# Minibinder variants against ribosomal RNA large subunit methyltransferase H

A loop threonine, flanked by methionine and leucine, offers a hydroxyl amid nonpolar side chains at this site on bacterial ribosomal RNA large subunit methyltransferase H. The site continues across neighbouring loops and helices that mix hydrophobic and charged residues.

Target sequence: MRMQLLMIGKTRRPEMRAIIDDYVNRIRRSCAIEILEVRDAEAALKKLEANRAATAILLDADGRSFDSNAFAKWLGELRDRGTRQVIFICGNADGFPESLRERVSQRISLSAMTLSHELVRAVLAEQIYRAFAILSGSPYPK

Starting binder: GFNKYPLSEEEKEEELRILTRAFESLLRILENYKDSGTISVVKATIEEIKKTRQNIIEVIEAM

This is the structural model for those sequences.
């Protein structure tokens, strides 16, 4: 299984970018993962059209909510089903336009209305790392 | 910035769950950096923890 974090708009806060890059590097020990930054939702749609076989998921406040164990189980189920690629689509401050919401039916909630989009990206990266630690039985830092 | 919108009781419960998970994630991020992170990363993480804690309090007070 390969993973992509498809980010609409750059992560501009250098501290958030450092956290995201660090967790993505740690995840690479368990799973192939890349960050792809695109300018806007139109560019995101173009990337999704070029990769129709991927399982695409919006990080959206109205999506399915998980605790960390449930998220790990769900990610493990995607892997066990033979999913080749998972794309997490991370919005900008404006959210997602309807065209993208219509194209991508799967949604998970790691986003609260009061959280910045860059913090949500950092939380996602930490939660994916935690999920792989749970799935492998590896110790996770306290 | 945007003001908080009025939320239903169900929306407040969901907001609280998401904020609590983000708070827990931020605590783990802080643990990861406390010994080996740059000062600016540690400070930014602490500021986000403070903001998230305050948001949690505001949701609880609105319930």
């Amino acid at each position: 299984m390969r993973m992509q974090l498809l980010m609409i708009g750059k992560t501009r806060r250098p501290e958030m970018r450092a956290i995201i890059d660090d967790y993505v590097n740690r995840i690479r020990r368990s799973c192939a993962i890349e960050i792809l930054e695109v300018r806007d939702a139109e560019a995101a749609l173009k990337k999704l059209e070029a990769n129709r076989a991927a399982t695409a998921i919006l990080l959206d406040a109205d999506g399915r909510s998980f605790d960390s164990n449930a998220f790990a189980k769900w990610l493990g189920e995607l892997r066990d089903r033979g999913t080749r690629q998972v794309i997490f689509i991370c919005g900008n401050a404006d959210g997602f336009p309807e065209s993208l919401r219509e194209r991508v039916s799967q949604r998970i909630s790691l986003s609260a209305m009061t959280l910045s989009h860059e913090l949500v990206r950092a939380v996602l990266a930490e939660q994916i790392y935690r999920a792989f630690a749970i799935l492998s039985g590896s110790p996770y830092p306290k | 910035g945007f003001n908080k919108y009025p939320l239903s009781e169900e929306e407040k419960e969901e907001e609280l769950r998401i904020l609590t998970r983000a708070f827990e994630s931020l605590l783990r991020i802080l643990e990861n950096y406390k010994d080996s992170g740059t000062i600016s990363v540690v400070k930014a993480t602490i500021e986000e923890i403070k903001k998230t804690r305050q948001n949690i309090i505001e949701v609880i007070e609105a319930m």

The binder has 63 residues and two helices, the first making most of the contacts. Structures and effects on binding are all computed, and none is measured. Every swap is in the binder, and each variant is made from and compared with the running best, initially the starting design.

1. K4W replaces a loop lysine that only grazes target Thr114. The variant ranks far higher and becomes the running best. Trp4 rests against Thr114, as does binder Phe2, while binder Glu14 moves its hydrogen bond from target Ser65 to Ser109. A broad ring probably covers the threonine better than a flexible, charged chain does.

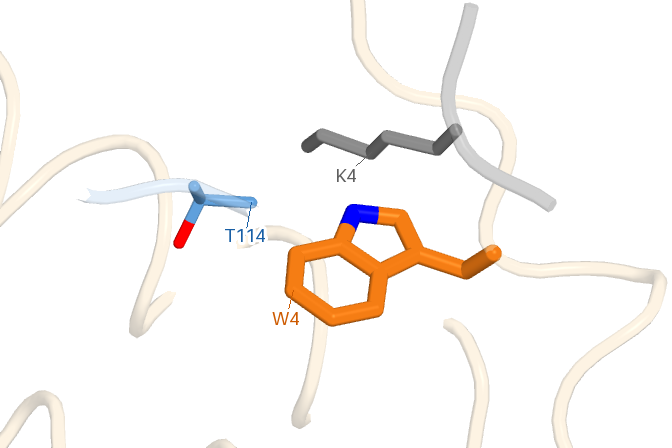
K4W beside target Thr114, with the old binder overlaid on the new pose, the old side chain gray, the new one orange and the target blue. Dashes in these pictures mark polar contacts in a single prediction; the text follows the consensus of the predictions, so the two can differ.

2. R21D changes a first-helix arginine that lies against target Phe66, Leu110 and Gln127 and hydrogen-bonds to the Phe66 backbone. Predicted affinity decreases sharply. Asp21 hardly reaches target Asp67, the pose shifts, and binder Phe2 and Trp4 leave target Thr114. Repulsion between the two aspartates is a plausible cause.

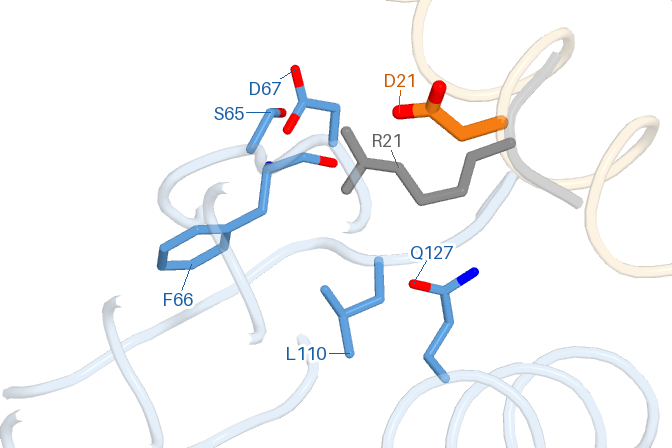
R21D with target Phe66, Asp67, Leu110 and Gln127.

3. L19Y and E48Y put a tyrosine in each helix. Binder Leu19 touches target Leu115, while Glu48 forms a salt bridge with target Arg13 and contacts Leu119. The pair ranks far lower, with no reliable placement of the binder. Crowding or the lost charge pair could be responsible, but the swaps cannot be separated.

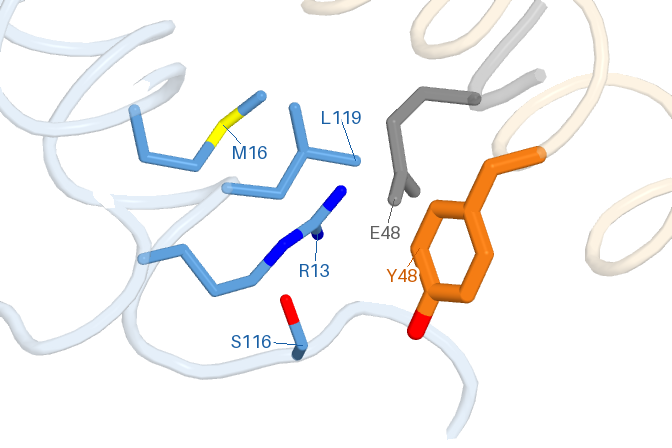
E48Y overlaid on the earlier pose, near target Arg13, Met16 and Leu119.

4. Y33N comes with S40A. Tyr33, in the first helix, lies against target Ile19 and Asp22 and hydrogen-bonds to the latter; Ser40, in the second, just brushes target Glu15. The modelled interaction gets much weaker, and the pose is uncertain. Losing the ring may leave Ile19 uncovered, although S40A could contribute.

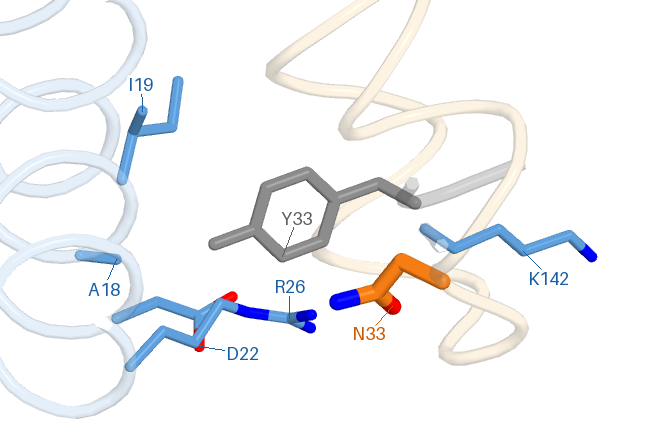
Y33N overlaid on the earlier pose, near target Ile19, Asp22 and Arg26.

5. E31D and Y33F shorten a first-helix glutamate that skims target Lys142 and remove the hydroxyl that bonds to target Asp22. This variant is far inferior by the score. No dependable pose emerges, so contacts cannot show which of these conservative swaps matters.

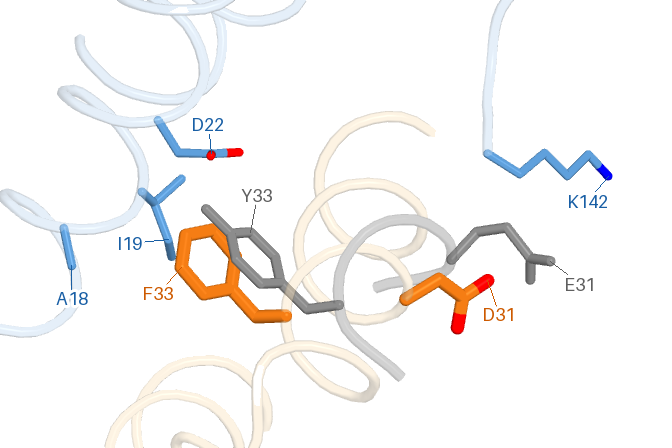
Y33F and E31D with target Ile19, Asp22 and Lys142.

6. E15V replaces a first-helix glutamate that contacts target Ala112 and Met113 and hydrogen-bonds to the Met113 backbone and to Thr114. It ranks far lower, and the binder cannot be placed with confidence. Valine's side chain makes no hydrogen bonds and suits helices poorly; either could explain the drop.

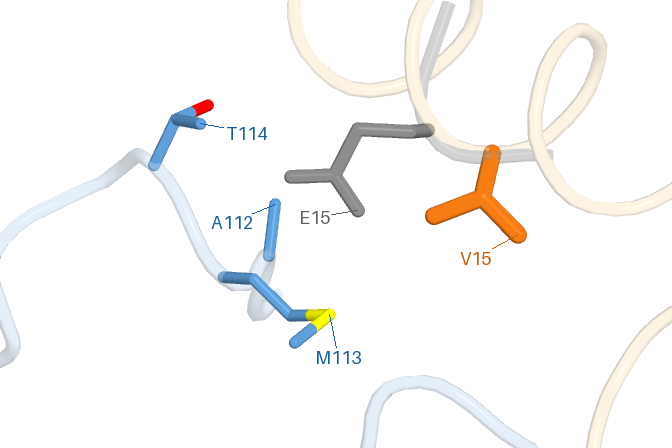
E15V overlaid on the earlier pose, beside target Ala112, Met113 and Thr114.

7. E14K reverses the charge of a first-helix residue hydrogen-bonded to target Ser109. Predicted affinity increases, and the swap joins K4W in the running best. Lys14 forms a salt bridge with target Asp62 and bonds to the Ala61 backbone. An amine likely suits this loop's acid and carbonyl groups better than a carboxylate does.

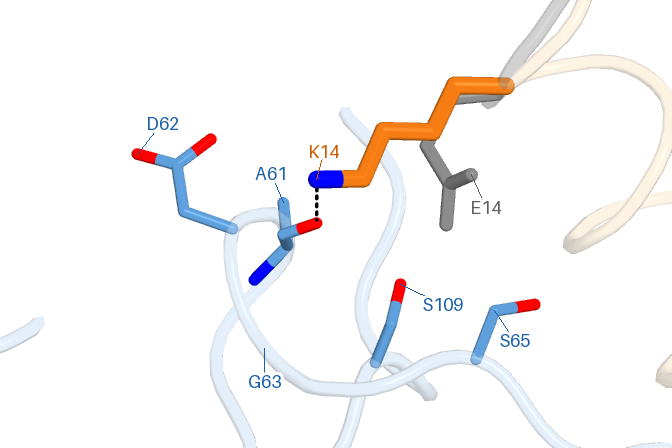
E14K with target Ala61, Asp62 and Ser109.

8. R21V removes the arginine that contacts target Leu110 and hydrogen-bonds to Gln127 and the Phe66 backbone. The ranking is about the same, and the running best stays. Val21 sits against target Asp67 and Gln127, while binder Lys14 adds a bond to the target Gly63 backbone. These contacts may offset those lost, suggesting that aspartate's problem here is more than the absence of arginine.

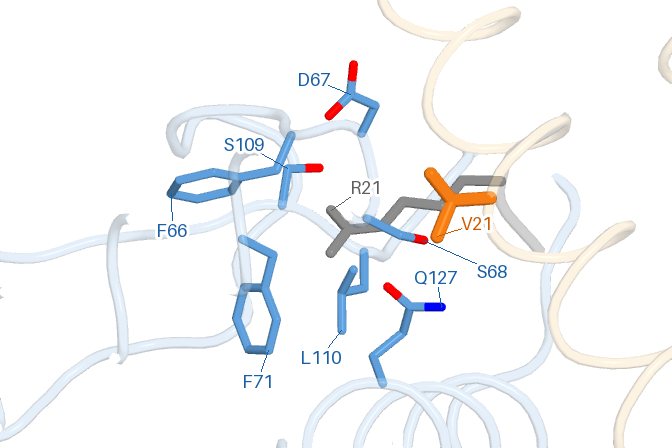
R21V with target Phe66, Asp67, Leu110 and Gln127.

9. W4F shrinks the ring lying on target Thr114. The modelled interaction is essentially unchanged, so Trp4 remains. Phe4 covers the same threonine, which suggests that an aromatic face is enough and the indole nitrogen is dispensable.

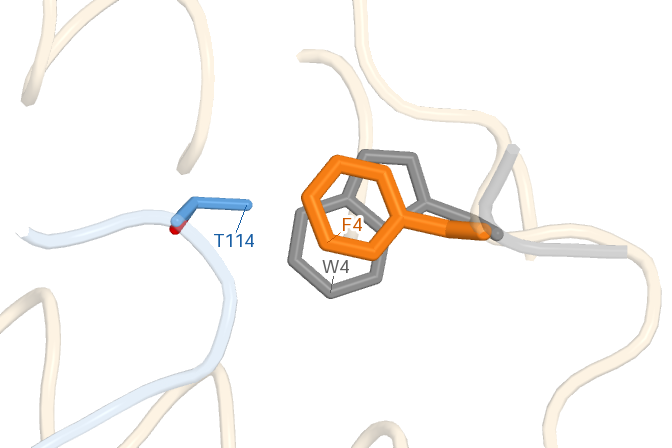
W4F beside target Thr114.

10. E15Q neutralizes the glutamate that touches target Ala112 and Met113 and bonds to the Met113 backbone. Predicted affinity holds steady, and the swap is not carried forward. Gln15 keeps these contacts. Set beside the valine result, this implies that reach and hydrogen bonding matter more here than charge.

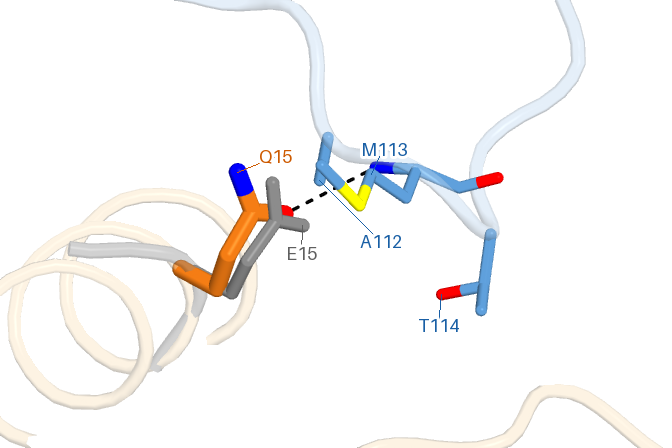
E15Q with target Ala112, Met113 and Thr114.

11. R21V and Y33F together remove the arginine's hydrogen bonds to target Phe66 and Gln127 and the tyrosine's to target Ala18 and Asp22. The combination is superior by the score, and both swaps enter the running best. Val21 meets target Asp67 and Gln127, Phe33 stays against Ile19 and Asp22, and binder Lys14 again reaches target Gly63. Since R21V alone is neutral, Y33F appears to supply the gain, at least alongside valine, though the contacts do not show why. That casts suspicion on E31D in variant 5, but the backgrounds differ.

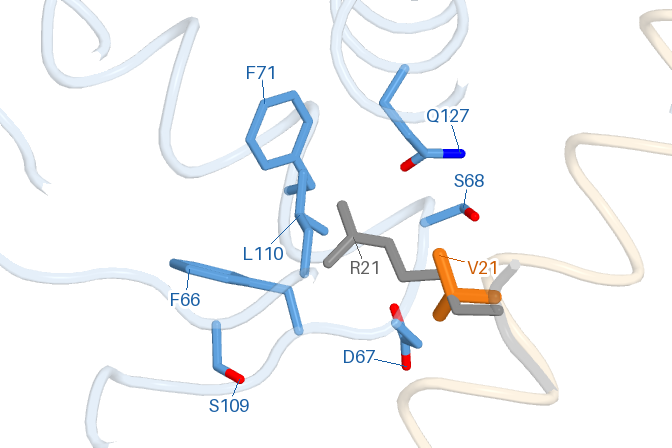
R21V, one of the paired swaps, with target Phe66, Asp67 and Gln127.

12. Y5N and T38Q alter two loop residues with no lasting target contact. The variant ranks about level, and neither swap is kept. Asn5 stays clear and Gln38 only grazes target Ala18, so both probably lie too far out to matter much.

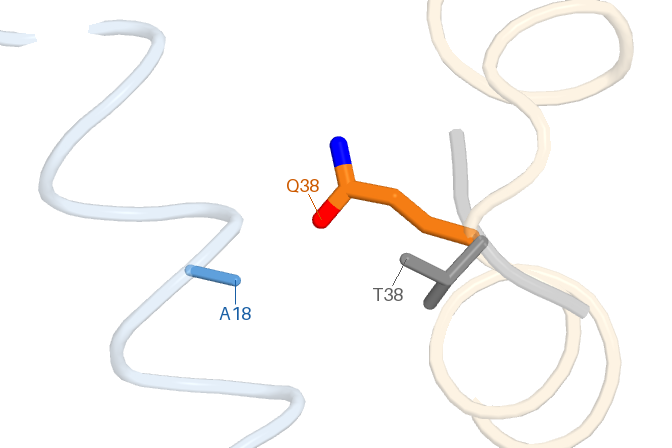
T38Q near target Ala18.

13. E15Q is made on the updated running best, where the glutamate still contacts target Ala112 and Met113. Predicted affinity is about the same, and binder Glu15 stays. Glutamine loses the packing against Met113 but keeps the bond to its backbone, again suggesting that the charge is optional.

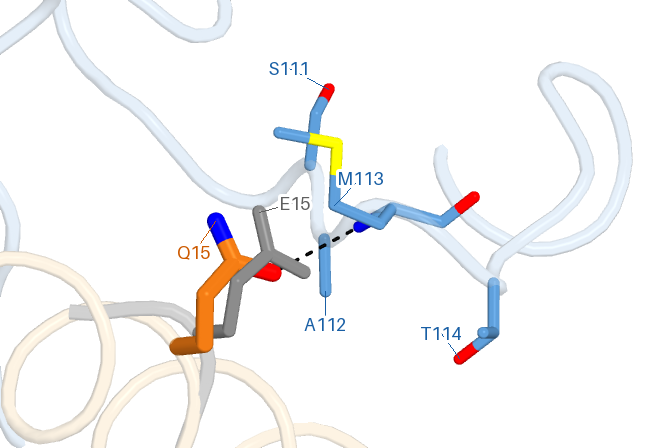
E15Q with target Ser111, Ala112, Met113 and Thr114.

14. R28W replaces a first-helix arginine that forms a salt bridge with target Glu126, touches Tyr140 and Pro141, and sits near the like-charged Arg130. The modelled interaction gets much weaker. Trp28 reaches target Lys142 and bonds to the Pro141 backbone, but the salt bridge disappears, as does the hydrogen bond from binder Asn32 to target Asp22. The ring's contacts apparently cannot repay these polar losses, even with the like charge removed.

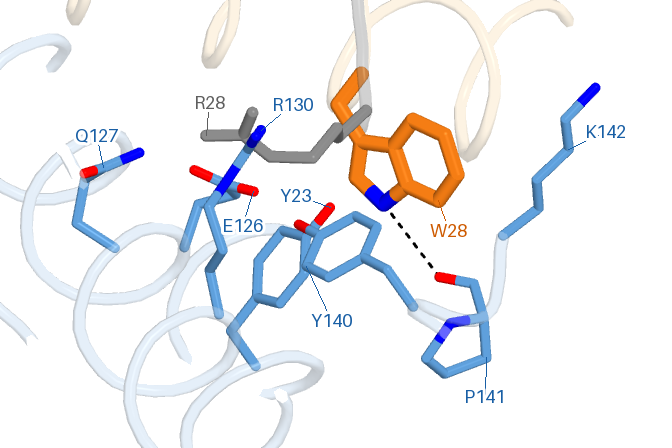
R28W with target Glu126, Arg130, Tyr140, Pro141 and Lys142.

15. V59L enlarges a second-helix residue that makes no consistent target contact. The ranking barely moves, and Val59 is retained. Leucine also stays off the target, which probably explains the indifference.

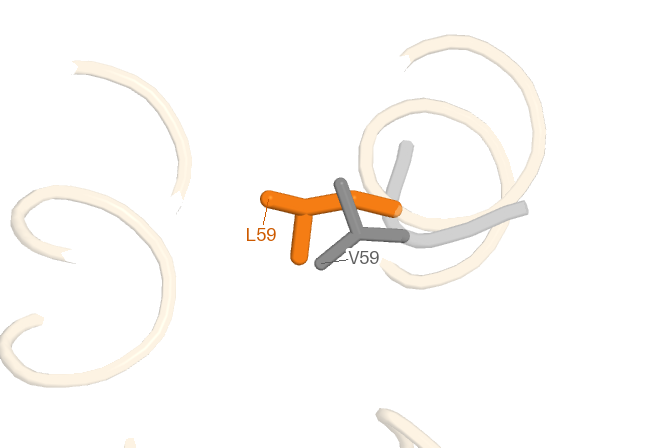
V59L, with no target residue close enough to draw.

16. F33S removes the ring resting on target Ile19 and Asp22. Predicted affinity decreases steeply. Ser33 scarcely touches Ile19, and the binder's distant Phe2, Trp4 and Leu7 lose contacts with target Met113 and Thr114. The ring may help seat the whole helix, which also fits the result for the variant containing Y33N.

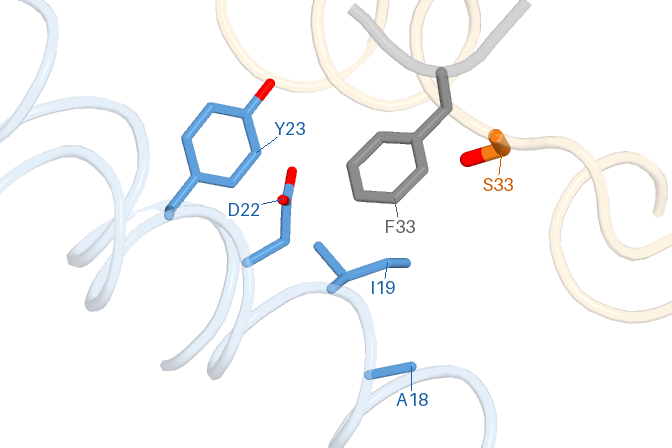
F33S with target Ala18, Ile19, Asp22 and Tyr23.

17. I18Y replaces a first-helix isoleucine nestled among target Ser65, Leu110, Ser111 and Ala112. It ranks far lower than the running best. Tyr18 keeps only Leu110 and Ser111, and binder Val21 loses target Asp67. The long, rigid ring likely fits poorly in a space that suits a compact branched chain.

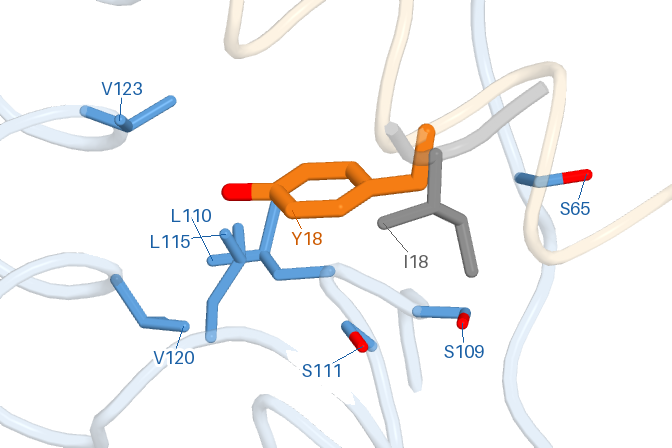
I18Y with target Ser65, Leu110 and Ser111.

The best design overall is variant 11, carrying K4W, E14K, R21V and Y33F. It ranks far higher than the start, and its interface is predicted with confidence.

Final binder: GFNWYPLSEEEKEKELRILTVAFESLLRILENFKDSGTISVVKATIEEIKKTRQNIIEVIEAM

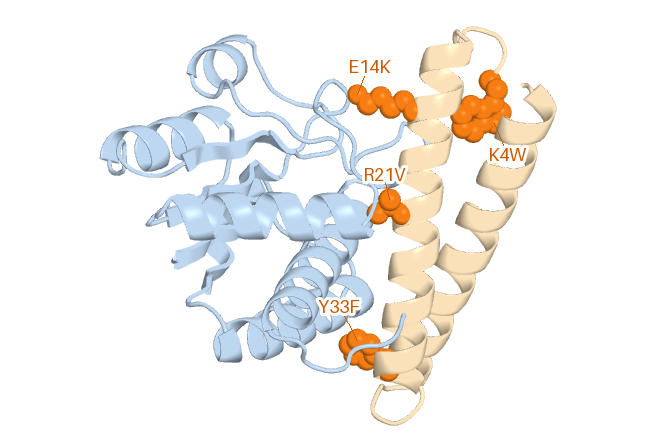
The final complex, with the target pale blue, the binder pale orange and side chains that differ from the start as orange spheres.

The predictions favor a binder whose first helix carries the interface, with an aromatic ring near each end. Binder position 4 takes tryptophan or phenylalanine against target Thr114, and position 33 wants a ring against target Ile19, preferably phenylalanine when paired with Val21. Between them, the favored binder residues are lysine at 14 for the target's Ala61 to Gly63 loop, glutamate or glutamine at 15 for its Met113 backbone, compact isoleucine at 18, valine or arginine at 21, and arginine at 28 for its Glu126.

The predictions argue against aspartate facing target Asp67, valine at binder position 15, bulky rings at 18 or 28, a small polar residue at 33, and tyrosines at 19 and 48 together. The swaps tried at peripheral positions 5, 38 and 59 make little predicted difference.